Q: The target is a PIN domain protein from Rickettsia, possibly just one domain of it: MIGIDTNILVRYLTEDDLVQSVKATELIKKYFGQENSIFINNIVICELVWVLEKGYKYSKEQIIMVLKEIFSTVEFSFENQQILWLSILEYETHKTDFLIF

The starting antibody Fv, numbered sequentially along each chain, is: VH: QVKLQQSGAEFVKAGASVKLSCKTSGYTSISPHIHWVKQSPGQGLEWIGEINLDDGETNYNQKFKGKATLTVDKSSSTAYMHLNSLTSEDSAVYYCTSITLNSASWGQGTTVTVSS VL: DIELTQSPLSLPVSLGDQASISCTSSQSLVAPADFIFLHWYLQKPGQSPKLLIYTASDRKSGVPDRFSGSGSGTDFTLKISRVEAADLGIYFCSQILELPYTFGGGTKLEIK

Backbone model:
């Protein structure tokens, strides 16, 4: 199991440059088919939301879609899966900033 | 790939108004913002403002409030900038652009020439 | 507003020289996850600006590796290891951390 930082996760999700996206994808590819082999901590998730909103100018709906895709990725593991899911649902249903409980 | 096609050069008298257009195509970006930038001889590049193509929300540089008005036609994916009460200081090249943390696409620019 | 100051304003070179361009910000451009909200552009005569470097140091796809960006905080540098004729034009730094976005005054890279 490896932990990934926000920069790697952002490049993987946004494909922001073909060369750098390939490097991020190849790092993650080493763990394809291995359930819960890539650890994403809560700080990384919060930083991801901030960067997508402020840097990439994603709408709230687009950020929610990204978060749900991350949550449903079998290779990813989280600090607390139940708390993360509740946090995503709260973000989706209320006019508040994203916050992990 | 986002492509930005701008309207042609404008030659207008002082006191008149002009409406510039920026048609977007190939838009598959999840960032719907179009920015406008002024390039004056000798003054470099100045950000005018931005408009969200999806909902029409705008943000303006305080310097250009009252001078520039940004609108959008969602059906044609076209952003517009209206410049009013033109003076010789408004003579410049105006760009529309799509800028994010990892990308920037610029239109070819529209030259506005204001005569007295 | 965040002010960007470029140096030098004019940079005459011979082909094959190394070139170095400085950009200084009135406040830090470092954001969470150490993202740096600074871009470098090249504007060739008669053309719109083209993105060369994003986030201070990342080359845009298709940009030659003789271009390199560095710096953090408030002080940034663009280097060209071996200047070619295609590199001539005006270089701008730009910040996208806060509205209004702002640009450096430009550096004209030209032949001696």
């Amino acid at each position: 199991m490896i932990g990934i930082d926000t920069n790697i996760l952002v490049r993987y999700l946004t494909e922001d440059d073909l060369v750098q996206s390939v490097k991020a994808t190849e790092l993650i590819k080493k763990y394809f088919g291995q359930e819960n082999s890539i650890f994403i901590n809560n700080i990384v998730i919060c930083e991801l939301v901030w960067v997508l909103e402020k840097g990439y100018k994603y709408s709230k709906e687009q950020i929610i879609m990204v978060l749900k895709e991350i949550f449903s990725t079998v290779e990813f593991s989280f600090e607390n899966q139940q708390i993360l899911w509740l946090s995503i649902l709260e973000y989706e249903t209320h006019k508040t900033d994203f916050l992990i409980f | 790939q986002v492509k930005l096609q701008q309207s042609g050069a404008e030659f207008v008298k002082a006191g008149a108004s002009v409406k510039l257009s920026c048609k977007t195509s190939g838009y598959t970006s999840i960032s719907p913002h179009i920015h406008w930038v002024k390039q004056s001889p000798g003054q470099g590049l100045e950000w005018i403002g931005e408009i969200n193509l999806d909902d029409g929300e705008t943000n303006y540089n305080q310097k250009f409030k009252g001078k520039a008005t940004l609108t959008v036609d969602k059906s044609s994916s076209t952003a517009y900038m209206h410049l009013n009460s033109l003076t010789s200081e408004d003579s410049a090249v105006y760009y529309c652009t799509s800028i994010t943390l990892n990308s920037a696409s610029w239109g070819q620019g529209t030259t506005v020439t204001v005569s007295s | 507003d965040i002010e960007l100051t470029q140096s030098p304003l004019s940079l005459p070179v011979s082909l094959g020289d190394q070139a170095s361009i400085s950009c200084t910000s009135s406040q830090s451009l470092v954001a969470p996850a150490d993202f740096i909200f600074l871009h470098w552009y090249l504007q060739k005569p008669g053309q719109s600006p083209k993105l060369l470097i994003y986030t201070a140091s990342d080359r845009k796809s298709g940009v030659p590796d003789r271009f390199s960006g560095s710096g953090s905080g408030t002080d940034f540098t663009l280097k060209i290891s071996r200047v070619e004729a295609a590199d001539l034009g005006i270089y701008f730094c730009s910040q996208i951390l806060e509205l209004p976005y702002t640009f450096g005054g430009g550096t004209k890279l030209e032949i001696k």

A: All structures and outcomes here come from computational prediction and assessment of the binding interface, not from measurement.

Q: With H: and L: marking the antibody's heavy and light chains, and target residues unprefixed, what does H:I30P + L:P32V do? H:I30 in CDR-H1 rests against Y58 and Q62, with a backbone hydrogen bond to Q62. L:P32 in CDR-L1 touches E47 and W50.

A: The modelled interface improves, making this the best design so far. H:P30 keeps only Y58, L:V32 adds V51, and H:S31 now meets K57. The added contacts may outweigh the loss at Q62, though neither substitution can be credited alone.

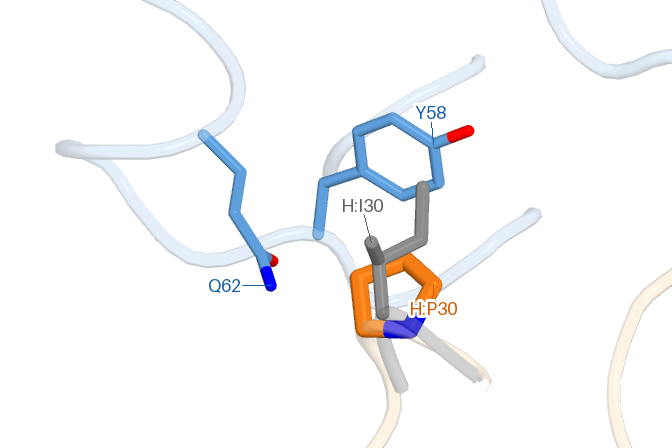
H:I30P beside Y58 and Q62, with the old side chain gray, the new one orange and target residues blue. Here and below, any dashes link polar atoms that lie close in one sampled model; the discussion ignores those that don't recur across predictions.

Q: What about H:L101F + L:K60G? H:L101 in CDR-H3 lies against G55 and Y56 and shares a backbone-to-backbone hydrogen bond with G55. L:K60 in CDR-L2 grazes D17.

A: The modelled interface deteriorates sharply, and no reliable pose emerges. A rigid ring may fit poorly where the two backbones meet, or glycine may loosen CDR-L2.

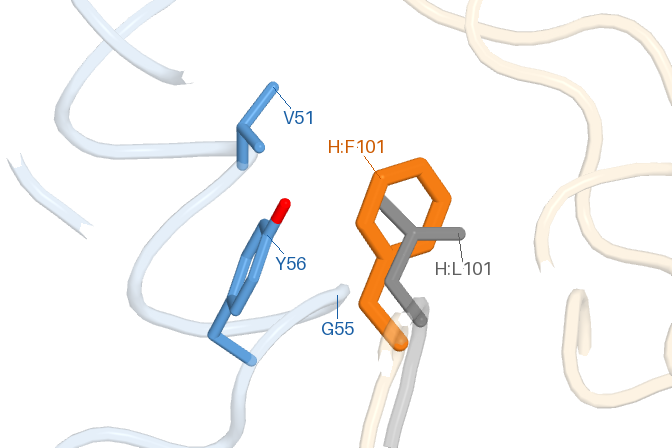
H:L101F with V51, G55 and Y56.

Q: And L:V32Y + L:Y54K? L:V32 touches E47, W50 and V51, while the framework residue L:Y54 leans on D17 and hydrogen-bonds to it.

A: There is a large deterioration, with the antibody's placement left uncertain. Tyrosine may be too bulky against the W50 helix, and lysine, despite complementing aspartate's charge, gives up an aromatic surface.

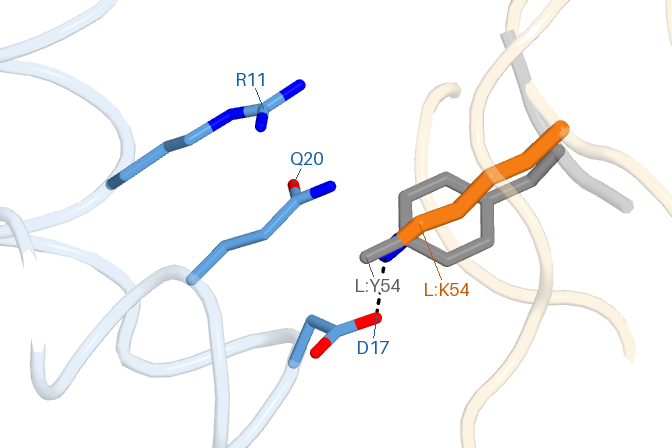
L:Y54K with R11, D17 and Q20.

Q: L:A33 in CDR-L1 contacts T6, and L:Y101 in CDR-L3 brushes K57. How does L:A33K + L:Y101W fare?

A: The modelled interface deteriorates. Yet L:K33 forms a salt bridge with D5, L:W101 settles against K57, and L:D34 gains a hydrogen bond to N7. These contacts do not explain the decline.

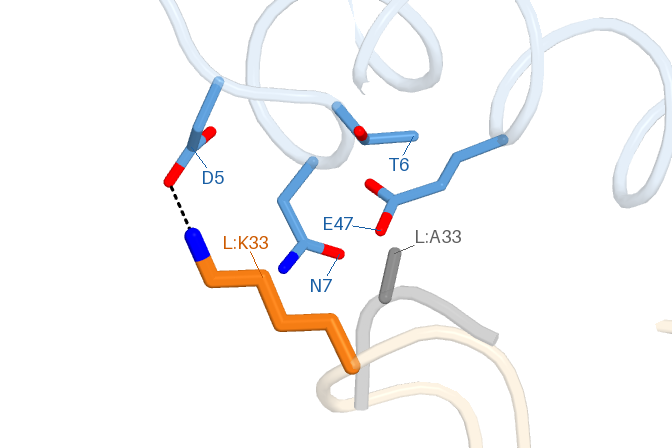
L:A33K with D5, T6, N7 and E47.

Q: What happens with H:H33Y + L:A33G? H:H33 in CDR-H1 only skims K57, and L:A33 sits on T6.

A: The modelled interface improves, and both substitutions are kept. H:Y33 lies against K57, which also gains a salt bridge from H:E50 and a hydrogen bond from H:S31 to its backbone. L:G33 lightly touches T6, N7 and E47. An aromatic ring suits lysine's long hydrocarbon stem, and glycine may let CDR-L1 settle more easily.

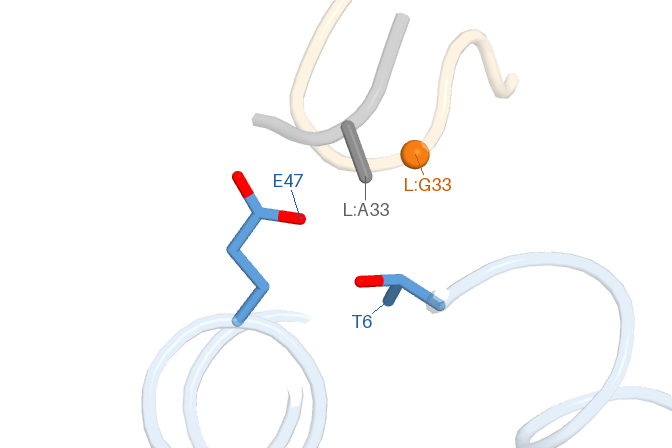
L:A33G with T6 and E47.

Q: H:N102 in CDR-H3 hydrogen-bonds to D16 and touches both D16 and Y56. L:A31 in CDR-L1 rests on W50. What comes of H:N102R + L:A31I?

A: Against the best design so far, the modelled interface deteriorates greatly. No pose is trustworthy, but both replacements are larger, so crowding at either site is plausible.

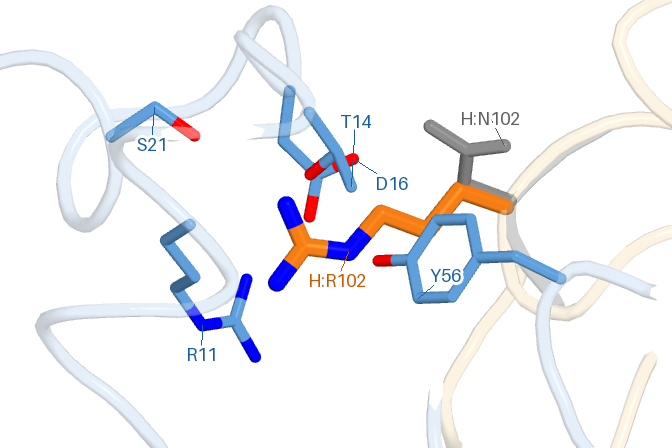
H:N102R, laid onto the earlier design's pose, with R11, T14, D16, S21 and Y56.

Q: How about H:S31I + L:F35D + L:L97G? H:S31 touches K57 and hydrogen-bonds to its backbone, L:F35 in CDR-L1 covers N7, V10 and V51, and L:L97 in CDR-L3 grazes W50.

A: A steep deterioration follows, without a dependable pose. Isoleucine lacks serine's hydroxyl, aspartate brings charge to a largely nonpolar patch, and glycine removes a side chain. Any of these could contribute.

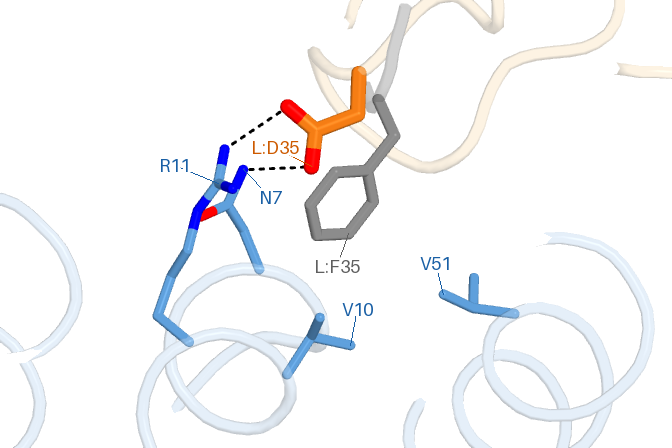
L:F35D with N7, V10, R11 and V51.

Q: And H:S31Y + H:L101M, where the serine holds K57 and the leucine meets G55 and Y56?

A: The modelled interface deteriorates markedly. H:M101 preserves leucine's contacts and adds V51, but H:Y31 touches K57 without the hydrogen bond. The H:E50 salt bridge disappears, as do the contacts of L:A31 with W50 and L:F37 with G55. The extra bulk or reach may shift both chains.

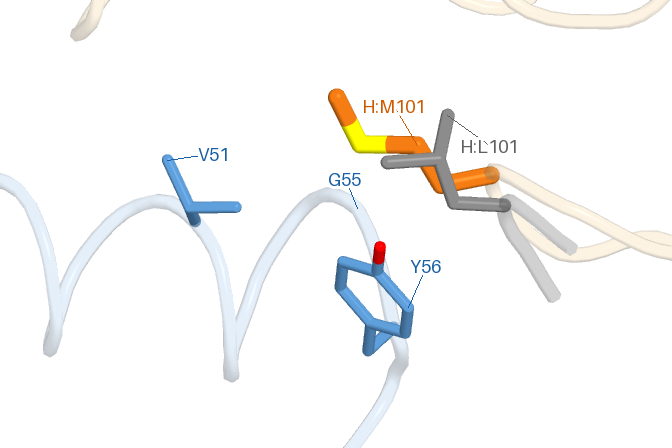
H:L101M with V51, G55 and Y56.

Q: H:H35 in CDR-H1 just reaches K57, and L:S61 in CDR-L2 has a backbone hydrogen bond to D17. What does H:H35F + L:S61P give?

A: It improves the modelled interface and becomes the best design so far. H:F35 and H:T100 now press against K57, and L:Y101 hydrogen-bonds to it. L:P61 has no consistent target contact at this stage. Fuller enclosure of K57 may outweigh the lost bond to D17.

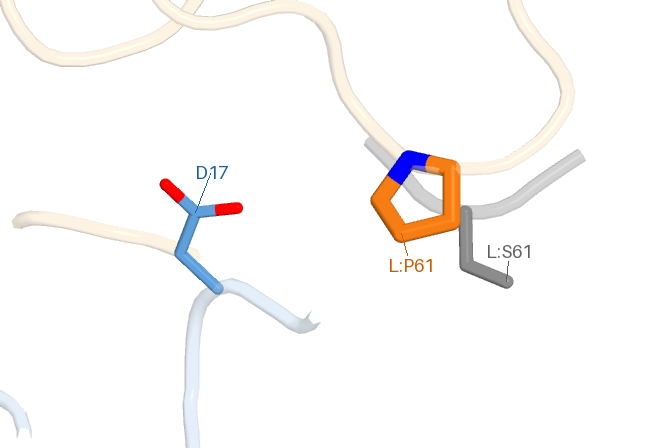
L:S61P with D17.

Q: What of H:S31T + L:G33R + L:L97F? H:S31 still holds K57, L:G33 now has a backbone hydrogen bond to N7, and L:L97 brushes W50.

A: The modelled interface deteriorates substantially. H:T31 retains serine's contacts, L:R33 trades the N7 bond for a salt bridge with E47, and L:F97 makes no lasting contact. The loop may need glycine's compactness more than a charge pair, though the cause is not isolated.

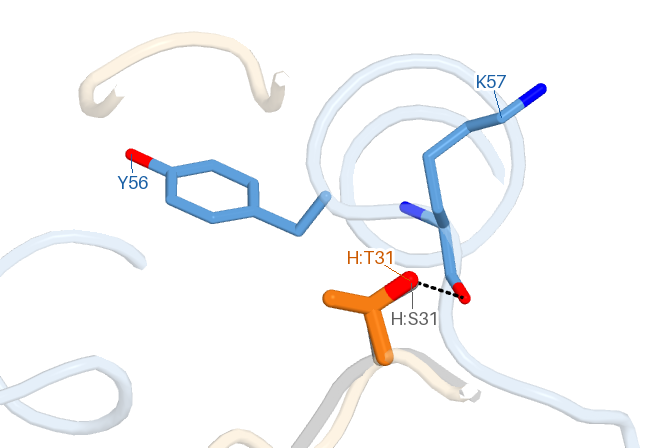
H:S31T with Y56 and K57.

Q: And L:G33K + L:T55I? The glycine bonds to N7, while L:T55 in CDR-L2 skims R11.

A: This variant brings a large deterioration. L:K33 finds no stable partner, L:I55 still only skims R11, and L:V32 loses W50. A long side chain at L:33 may disturb CDR-L1, consistent with the other lysine and arginine variants there.

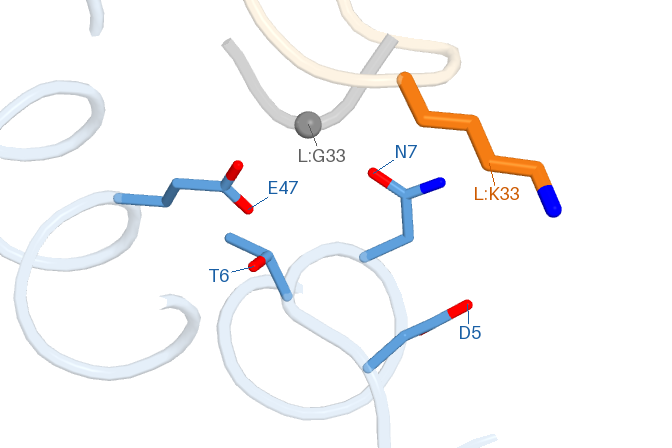
L:G33K with D5, T6, N7 and E47.

Q: H:V100 would replace a CDR-H3 threonine touching Y56 and K57 in H:T100V + L:V30L + L:V32P. In CDR-L1, L:V30 has no regular target contact, and L:V32 meets E47, W50 and V51. What is the result?

A: The modelled interface improves, and all three are carried forward. H:V100 keeps the same partners, L:L30 stays off the target, and the restored L:P32 touches E47 and W50 but not V51. The contacts offer no clear explanation. Valine may suit its surroundings better than a hydroxyl does, or proline may steady the loop.

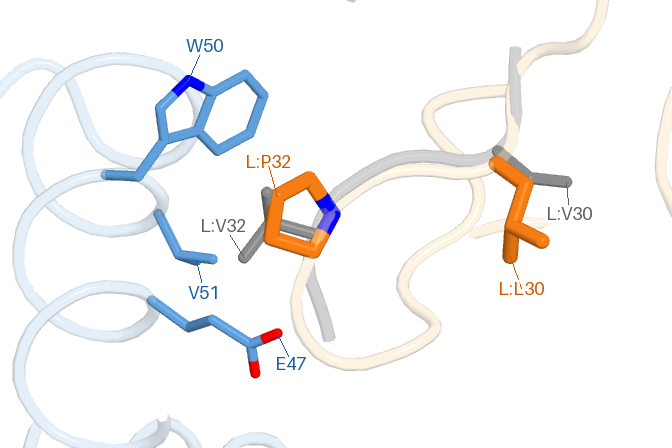
L:V32P and L:V30L with E47, W50 and V51.

Q: How does H:H33's successor figure in H:Y33D + L:F35T? That tyrosine lies along K57, and L:F35 covers N7, V10 and V51.

A: The modelled interface deteriorates heavily. H:D33 hardly reaches K57 despite its opposite charge, and L:T35 only grazes V51. L:D58 gains contact with Q20, but H:S31 loses K57 and H:P30 loses a backbone hydrogen bond it had formed with Q62. Short polar side chains probably cannot fill the space these rings occupy.

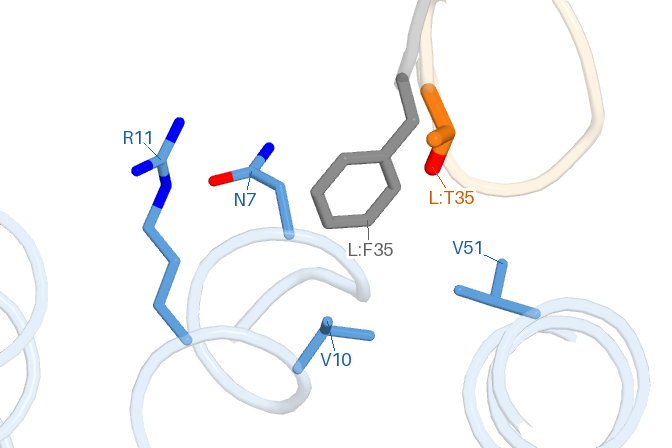
L:F35T with N7, V10, R11 and V51.

Q: What about H:S31F + H:E50W? H:S31 bonds to the backbone of K57, and H:E50 in CDR-H2 pairs with its charge.

A: The deterioration is severe, and the prediction cannot place the antibody with confidence. Two polar partners of K57 give way to large rings, which probably crowd the site as well.

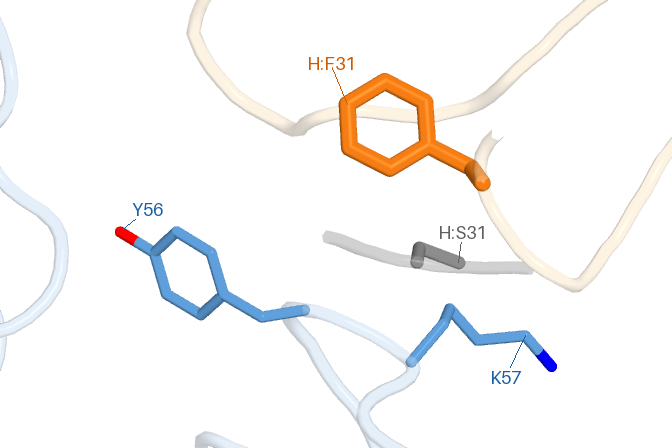
H:S31F, laid onto the earlier design's pose, with Y56 and K57.

Q: And H:L101E + L:Y101F? The leucine touches G55 and Y56, with its backbone bonded to G55, and the tyrosine hydrogen-bonds to K57.

A: The modelled interface deteriorates greatly and the pose shifts. H:E101 leaves G55 and Y56 to graze T14, D16 and Y58, while L:F101 only brushes K57. H:V100 loses Y56 and K57, and L:Y54 loses L18. H:P32 gains S59 and L:Y54 bonds to the backbone of D16, but L:D58 ends up near the like-charged D17. Charge at a nonpolar site, the missing hydroxyl, or both may be responsible.

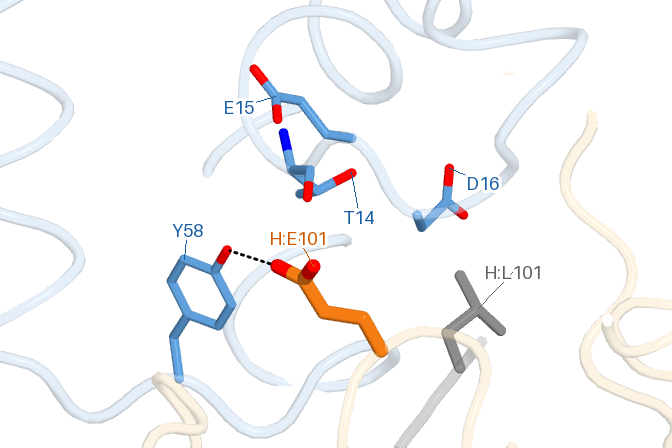
H:L101E with T14, E15, D16 and Y58, the old binder laid onto the new pose.

Q: Which design is best overall?

A: The one produced by H:T100V + L:V30L + L:V32P. Its modelled interface is confidently predicted and far better than the start, from which it differs by H:I30P + H:H33Y + H:H35F + H:T100V + L:V30L + L:A33G + L:S61P.

Its sequence is: VH: QVKLQQSGAEFVKAGASVKLSCKTSGYTSPSPYIFWVKQSPGQGLEWIGEINLDDGETNYNQKFKGKATLTVDKSSSTAYMHLNSLTSEDSAVYYCTSIVLNSASWGQGTTVTVSS VL: DIELTQSPLSLPVSLGDQASISCTSSQSLLAPGDFIFLHWYLQKPGQSPKLLIYTASDRKPGVPDRFSGSGSGTDFTLKISRVEAADLGIYFCSQILELPYTFGGGTKLEIK

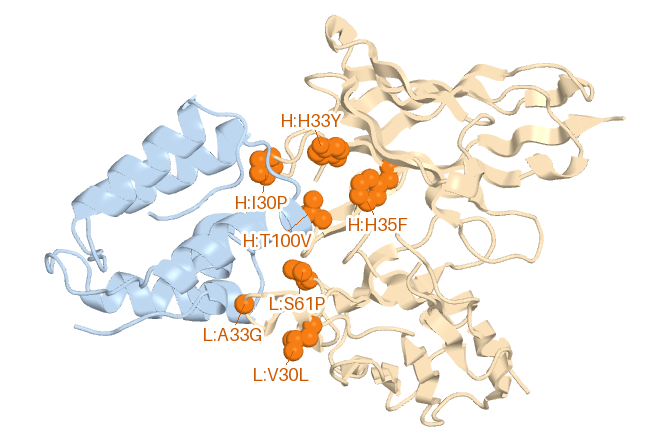
The whole final complex, target pale blue and binder pale orange, with side chains that differ from the start as orange spheres.

Q: What does this target want from a binder?

A: The predictions favor enclosing the loop residue K57, with rings at H:33 and H:35, valine at H:100, a salt bridge from H:E50, and hydrogen bonds from H:S31 and L:Y101. Nearby, H:L101 fits G55 and Y56, H:N102 bonds to D16, and H:P30 meets Y58 and Q62.

On the helices, they favor compact residues at L:31 and L:32 against W50, supported by L:F37 and L:L97, with glycine at L:33 beside N7 and phenylalanine at L:35 over V10 and V51. L:D58 pairs with R11, while L:Y54 and L:P61 rest on L18.

They disfavor variants that enlarge H:S31, replace H:L101, put long positive side chains at L:33, or swap the contacting rings for short polar groups. Since substitutions always come in combination, these preferences are inferences, but close fit appears to count for more than added charge pairs.